A tryptophan on a helix of the target lies at the centre of this binding site, with leucines beside it and acidic and basic side chains around the rim. The target is an actinomycete protein with a cobalamin-independent methionine synthase (MetE) C-terminal/archaeal domain, and the binder is a 77-residue miniprotein.

Target sequence: MPASTTSWSPRSARGSLNREGGTMTERQPLAVTTTGGWARPGWWDLLEEAEHAGRFGPEDERELYDDYCRLAISDQESCGLDVVTDGEHRRRGWIESMTAALPGLKQRPGPRRLGALGMDMLDVWEVTQPLDGLEWIWDFEGEYRFLREHTSRRPRVGIPGPYGMTTELDFAAVYPNRKACAEAFVPAVRSHIQNLLEAGCDYIQIEEPITPGVAEDDRTPGAMVELINKVIDGFAGCTFTVHICFGSFRRLPYAKRTYRWLFPRLLDANVHGFSLEFGAREMAEIDLVGQWDRGRILSAGLIDIKTHYAETPADIIERVRVCEKYRQLDELEISTDCGLRRVPRNLAIRKMTAAAAAAREVRGE

Starting binder: GVSREAKEELKEELEKFVAKKGNRNSYQDFLKVMDYLATKLPFYEEVIIELFKEARKLMREKRMSVEEVILEALEKL

Predicted starting complex, target first:
Amino acid sequence: MPASTTSWSPRSARGSLNREGGTMTERQPLAVTTTGGWARPGWWDLLEEAEHAGRFGPEDERELYDDYCRLAISDQESCGLDVVTDGEHRRRGWIESMTAALPGLKQRPGPRRLGALGMDMLDVWEVTQPLDGLEWIWDFEGEYRFLREHTSRRPRVGIPGPYGMTTELDFAAVYPNRKACAEAFVPAVRSHIQNLLEAGCDYIQIEEPITPGVAEDDRTPGAMVELINKVIDGFAGCTFTVHICFGSFRRLPYAKRTYRWLFPRLLDANVHGFSLEFGAREMAEIDLVGQWDRGRILSAGLIDIKTHYAETPADIIERVRVCEKYRQLDELEISTDCGLRRVPRNLAIRKMTAAAAAAREVRGE
Amino acid sequence: GVSREAKEELKEELEKFVAKKGNRNSYQDFLKVMDYLATKLPFYEEVIIELFKEARKLMREKRMSVEEVILEALEKL
């Protein structure tokens, strides 16, 4: 009964991680995992189009998404991953299905601008009424339950954070700034975290792909941290990480690639660790990890999802050795630097098989 | 109708898969073989769709290898 000694806090997490927080799964040193979606099989695009055309009945439709997730889970296990997801395959894009399900939105063509990679062709969602009172965003609990039933590895669920939920929104008619819009999502995100914990999930990654290009001013990092802390406050028995990346649109970044603007402020987030991009960046900015608290997890994005080159175990070991200048193995994971959804499945399997082999070698297995 | 040519090409690629990787029995292996076929023969989209639908039923109803299931499904198309 640790009511006054709720073990989760920045100081408590650093010095007593998971010891008083309940029944958390024991961490694998240098665990191998991914971030974002898993690669798609060749039959998925064909069957998705047929499904949208009404060629599947309701039961066949459900089974199709189940098969999509089954294959993703099987691939991750076969590669040797220690922490697995359902591939995020029930979602359209990273957030589009969730945005489309929100009340009071009106979809419009986005502004045309000279943008890298066709970003100016994306629609935006106009907020036409306050989003206050939201309690539900997406069936994350259902995703977790299916995942748990289909793997003996440690499940992890990624959920969008409050700022992440605002990325495709045009909120100006209702909210004076992005922070105000993001605050409206805090209750719903908290409700999902509560439900995931009650379902037995003990590893949740909060997705906040907020970059300097979307920052409103130099107070944005503090606002982001404030809202992250609000959504996780009071929860025990769960590892929380925050993933921040520079995006992957058609396997190219769509944001200025630097984390320096976030530090040291990001370290005020009461999370157990951070998932950051390094592979595609030739380990640039790894020195920022030098100031991190002991016990803080780096889920290191060492696998470059933007290159067609399949990393060898030796390539990955070299990157792990760079991380070891700052992190002990029990403070380190190997991950992808962004999502694998657009990576050919065979390439994704080769990359992650190499990552698992690298981890086994570093661990002496 | 599914063309005879499409069926023969799918059978040929299935034989190549089995010769290289061995025959398989699990449901997950069925999903992997279908990825191989869809990847190798992308212009037979209609056949792949109908094959997946029929073969998935057979995988759940019968105790057959993946190769046997796919061949039987092709016969039904």

The binder meets the site with its second and third helices, whose L31, M34, A38 and F52 surround that tryptophan, the target's W43. All structures and binding effects here are model predictions, and experiments might show something different. Every mutation is made in the binder and compared with the running best.

## Trial 1: E50Q and R60V

Binder E50 forms a salt bridge with target R55, while binder R60 pairs with target E63, close to the like-charged R70. With glutamine and valine in their places, predicted binding is weaker, and both are discarded. Neither keeps a steady contact. Binder R56 picks up E63, but this apparently fails to offset the lost charge pairs; the cost cannot be assigned to either mutation alone.

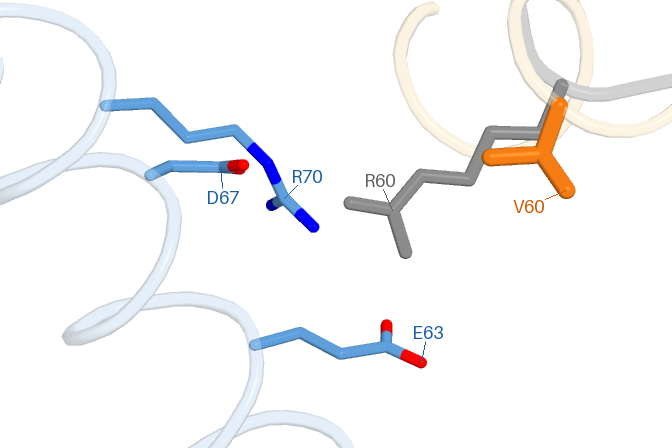
R60V near target E63, D67 and R70, with the old side chain gray, the new one orange and target residues blue. Only one of the repeated predictions is pictured each time, with dashes for its possible hydrogen bonds; the discussion ignores those that don't recur across predictions.

## Trial 2: E45R

Binder E45, on the third helix, rests against target L46. The arginine variant is predicted to bind better and becomes the running best. R45 still lies against L46 and adds a salt bridge to target E49, so the likely gain is a complementary charge with no sacrifice of packing.

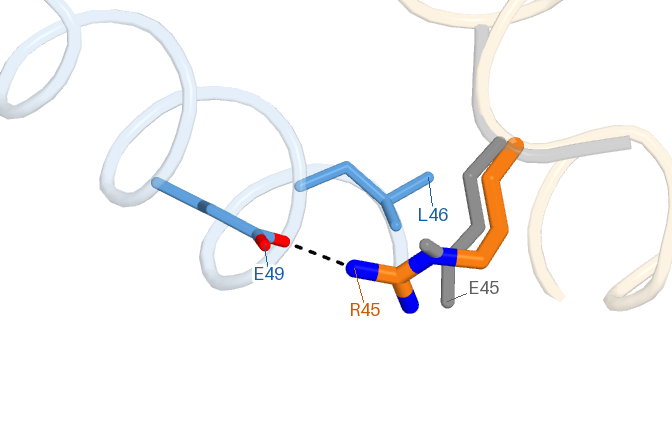
E45R beside target L46 and E49.

## Trial 3: Y27F and L31F

On the second helix, Y27 hydrogen-bonds to target D67 and lies against D67 and R70. L31 nestles among target W43, D67 and L71, with a backbone hydrogen bond to W43. Phenylalanine at both positions ranks far worse and is dropped. The model cannot place this binder with confidence. The missing hydroxyl at 27, crowding at 31, or both could be responsible.

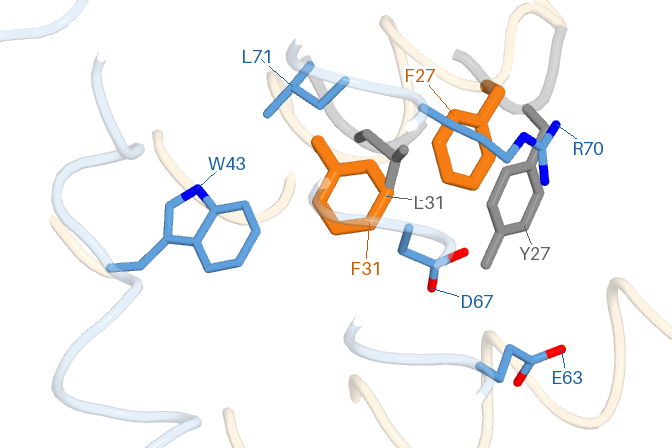
Y27F and L31F among target W43, D67, R70 and L71.

## Trial 4: K32R and K53M

Binder K32 touches target L71 and hydrogen-bonds to S74; binder K53 leans on target F56 and hydrogen-bonds to the backbone of R55. Predicted binding is improved, and both mutations enter the running best. R32 hydrogen-bonds to target S74 and S78, despite the nearby positive charge of R345. M53 lies against target F56 and D60, and binder F52 now reaches target L64. Wider hydrogen bonding and fuller packing may each help, but their shares are unknown.

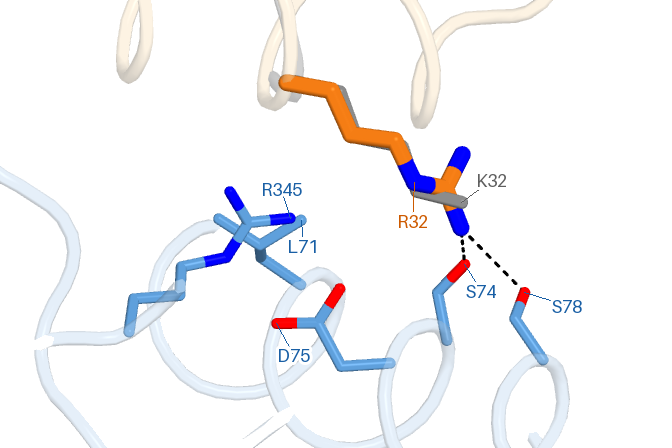
K32R near target L71, S74, D75, S78 and R345.

## Trial 5: D35S

Binder D35 sits against target P41 and R345, forms a salt bridge with R345 and hydrogen-bonds to the backbone of G42. The serine variant is predicted to bind worse and is set aside. S35 keeps the P41 and G42 contacts but loses R345, and binder M34 leaves W43. A new salt bridge from binder R45 to target D45 seems insufficient compensation.

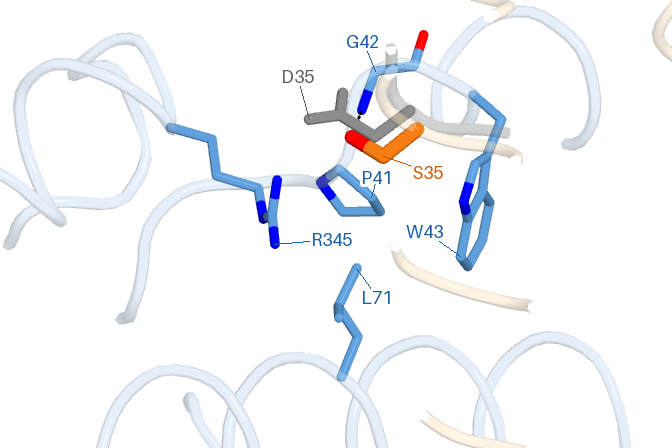
D35S near target P41, G42, W43 and R345.

## Trial 6: L31V

Valine replaces the leucine lodged among target W43, D67 and L71. Predicted affinity is far lower, so leucine stays. No reliable binding arrangement emerges. Valine is shorter and branches next to the backbone, so it may leave this hydrophobic space poorly filled while also suiting the helix less well.

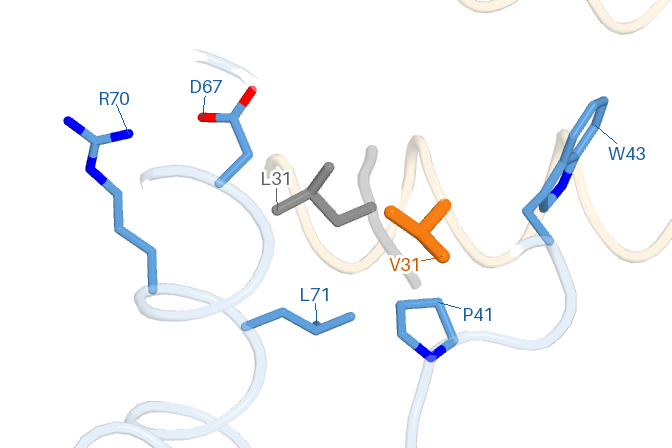
L31V among target W43, D67 and L71.

## Trial 7: M53V

Binder M53 lies against target F56 and D60. With valine here, predicted binding is reduced, and methionine is retained. V53 touches only F56, and binder F52 loses target L64. Methionine's long, flexible chain probably spans a gap that valine cannot.

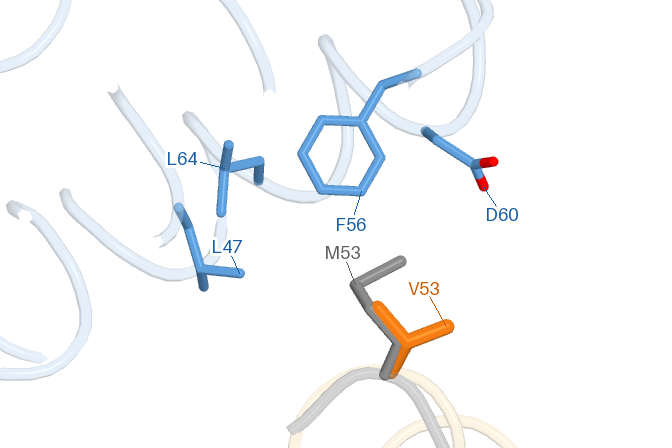
M53V near target F56, D60 and L64.

## Trial 8: D35E

This mutation lengthens the acidic side chain that links target R345 with P41 and G42. It ranks far worse and is not kept. E35 still touches P41 and hydrogen-bonds to the backbone of G42 and now W43, while binder R32 gains a bond to the backbone of target S74. However, the R345 salt bridge disappears and binder A38 loses G42. Charge alone seems inadequate: the carboxylate must also sit at the proper distance.

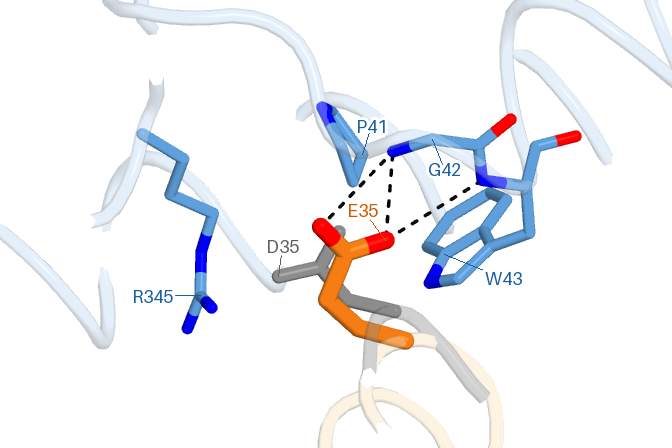
D35E near target P41, G42, W43 and R345.

## Trial 9: A38P

Binder A38, on the second helix, fits against target G42 and W43. With proline, predicted binding is much weaker, and alanine remains. P38 touches target L46 instead of either former partner. Proline lacks the backbone NH that helices use for hydrogen bonding, so it probably distorts this close approach.

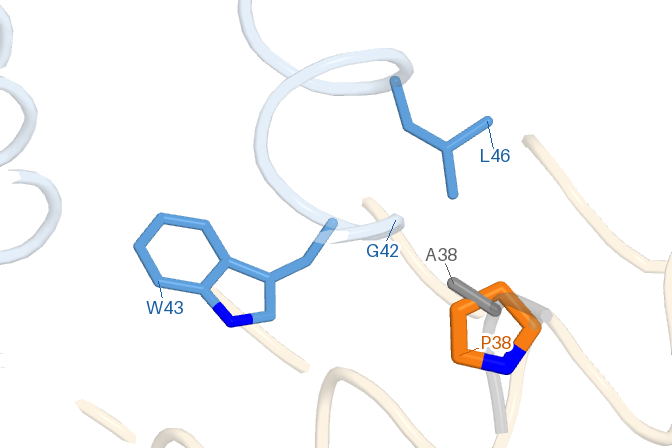
A38P near target G42, W43 and L46.

## Trial 10: R32F and D35N

Binder R32 hydrogen-bonds to target S74 and S78, and D35 engages target P41, G42 and R345. The double mutant is predicted to bind far worse and is discarded. Its position on the target is uncertain. Phenylalanine cannot make arginine's hydrogen bonds, and asparagine lacks aspartate's charge; either loss could matter.

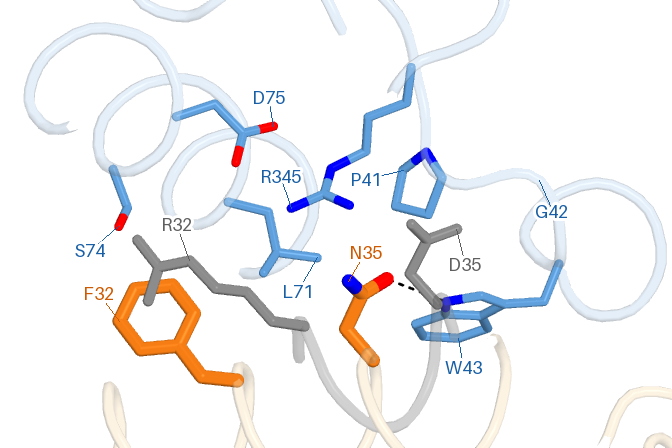
R32F and D35N near target P41, G42, S74 and R345.

## Trial 11: L31I

Isoleucine replaces its isomer in the space bounded by target W43, D67 and L71. Predicted affinity is much lower, and the running best is unchanged. As with valine, the model finds no dependable fit. Because size and hydrophobicity are preserved, the likely problem is branching next to the backbone, which both substitutes share.

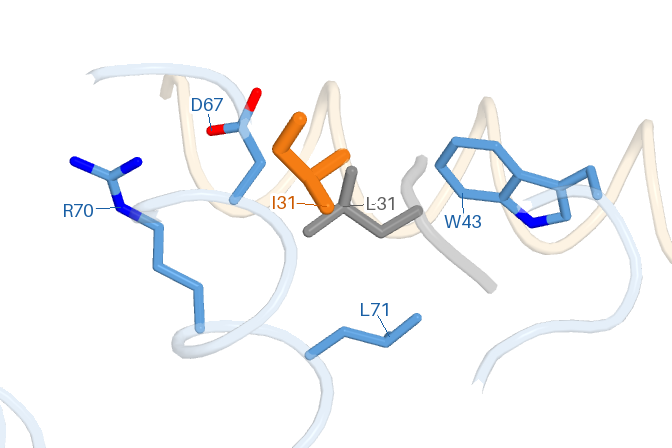
L31I among target W43, D67 and L71.

## Trial 12: D35Y

Tyrosine takes the place of the aspartate that contacts target P41, G42 and R345. Predicted binding is greatly reduced, so aspartate stays. With no trustworthy complex to inspect, the reason is tentative: a bulky, neutral ring may crowd the site, and it cannot form the salt bridge.

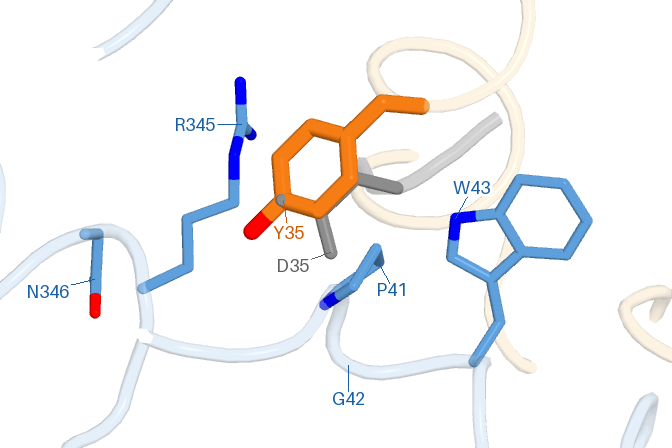
D35Y near target P41, G42, W43 and R345.

## Trial 13: R32Q

Glutamine replaces the binder arginine that hydrogen-bonds to target S74 and S78 near R345. The variant ranks worse and is dropped. Q32 only grazes target L71, S74 and R345. Arginine's reach and hydrogen bonds appear to be worth more than relief from the neighbouring positive charge.

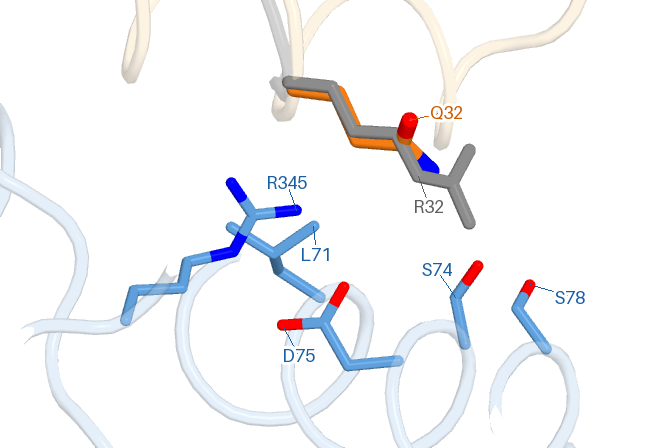
R32Q near target L71, S74, S78 and R345.

## Trial 14: R45L

Binder R45 rests on target L46 and pairs with target E49. The leucine variant is predicted to bind much worse, and arginine is retained. No convincing complex is found. Leucine cannot pair with E49, but neither could the original glutamate, which still gave a defined interface, so that loss alone does not explain the result. This spot may prefer a long side chain with a polar tip.

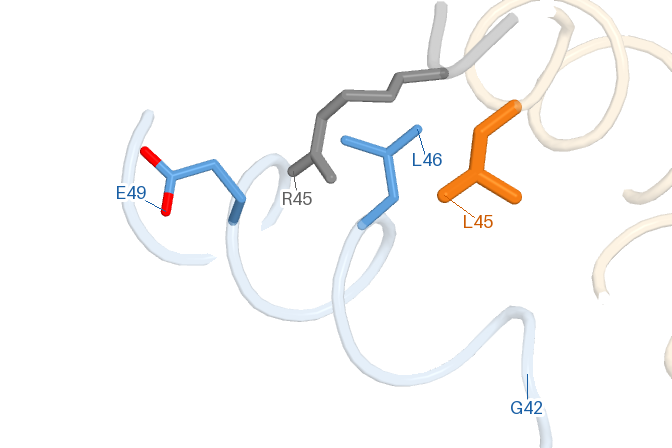
R45L near target G42, L46 and E49.

## Trial 15: Q28E

Binder Q28, on the second helix, touches target S74. With glutamate, predicted binding is stronger, and this becomes the running best. E28 keeps S74 and forms a salt bridge with target R70, while binder R32 settles against target L71. Adding a complementary charge with little change in shape probably accounts for the gain.

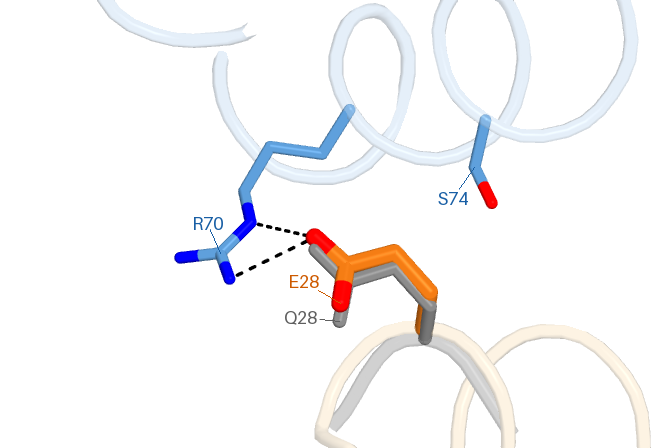
Q28E beside target R70 and S74.

## Trial 16: D35S and S65G

Binder D35 contacts target P41, G42 and R345, whereas binder S65 lies in a loop with no lasting target contact. Predicted affinity is lower, and neither mutation is kept. S35 again loses R345, and G65 makes no steady contact. Binder I49 gains target A50, but M34 loses W43 and F52 loses L64. The resemblance to trial 5 suggests that D35S is the main cause.

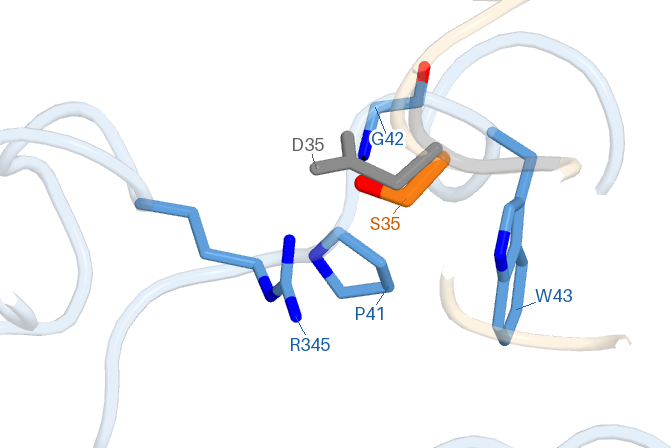
D35S near target P41, G42, W43 and R345.

## The resulting design

The best design overall comes from trial 15 and carries Q28E, K32R, E45R and K53M. It ranks far better than the start, and its interface is predicted with confidence.

Final binder: GVSREAKEELKEELEKFVAKKGNRNSYEDFLRVMDYLATKLPFYREVIIELFMEARKLMREKRMSVEEVILEALEKL

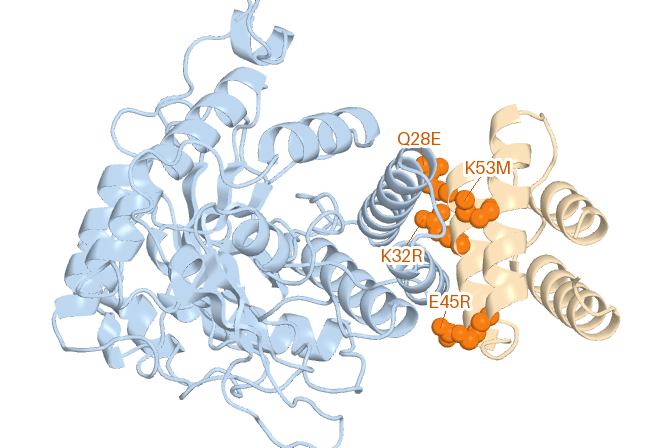
The whole final complex, with the target pale blue, the binder pale orange and side chains that differ from the start as orange spheres.

## What this target wants

The predictions favor a closely fitted hydrophobic centre around target W43, supplied by binder L31, M34, A38 and F52. They prefer leucine at 31 and a small, helix-compatible residue at 38. Nearby, binder I48 and I49 cover target L46, and a long, flexible methionine at 53 reaches target F56 and D60.

Around this centre, they favor matched charges of suitable length: aspartate at binder position 35 for target R345, glutamate at 28 for R70, arginine at 45 for E49, and arginine at 32 for S74, S78 and, in the final model, D75. Binder Y27 hydrogen-bonds to target D67, binder E46 pairs with target R55, and binder R56 and R60 face the acidic patch around target E63 and D67, though none of these was varied alone.

The predictions argue against valine or isoleucine at 31, proline at 38, shorter side chains at 32 and 53, leucine at 45, and removal of the charges at 50 and 60 together. They also disfavor every replacement tried for D35, even glutamate with its identical charge.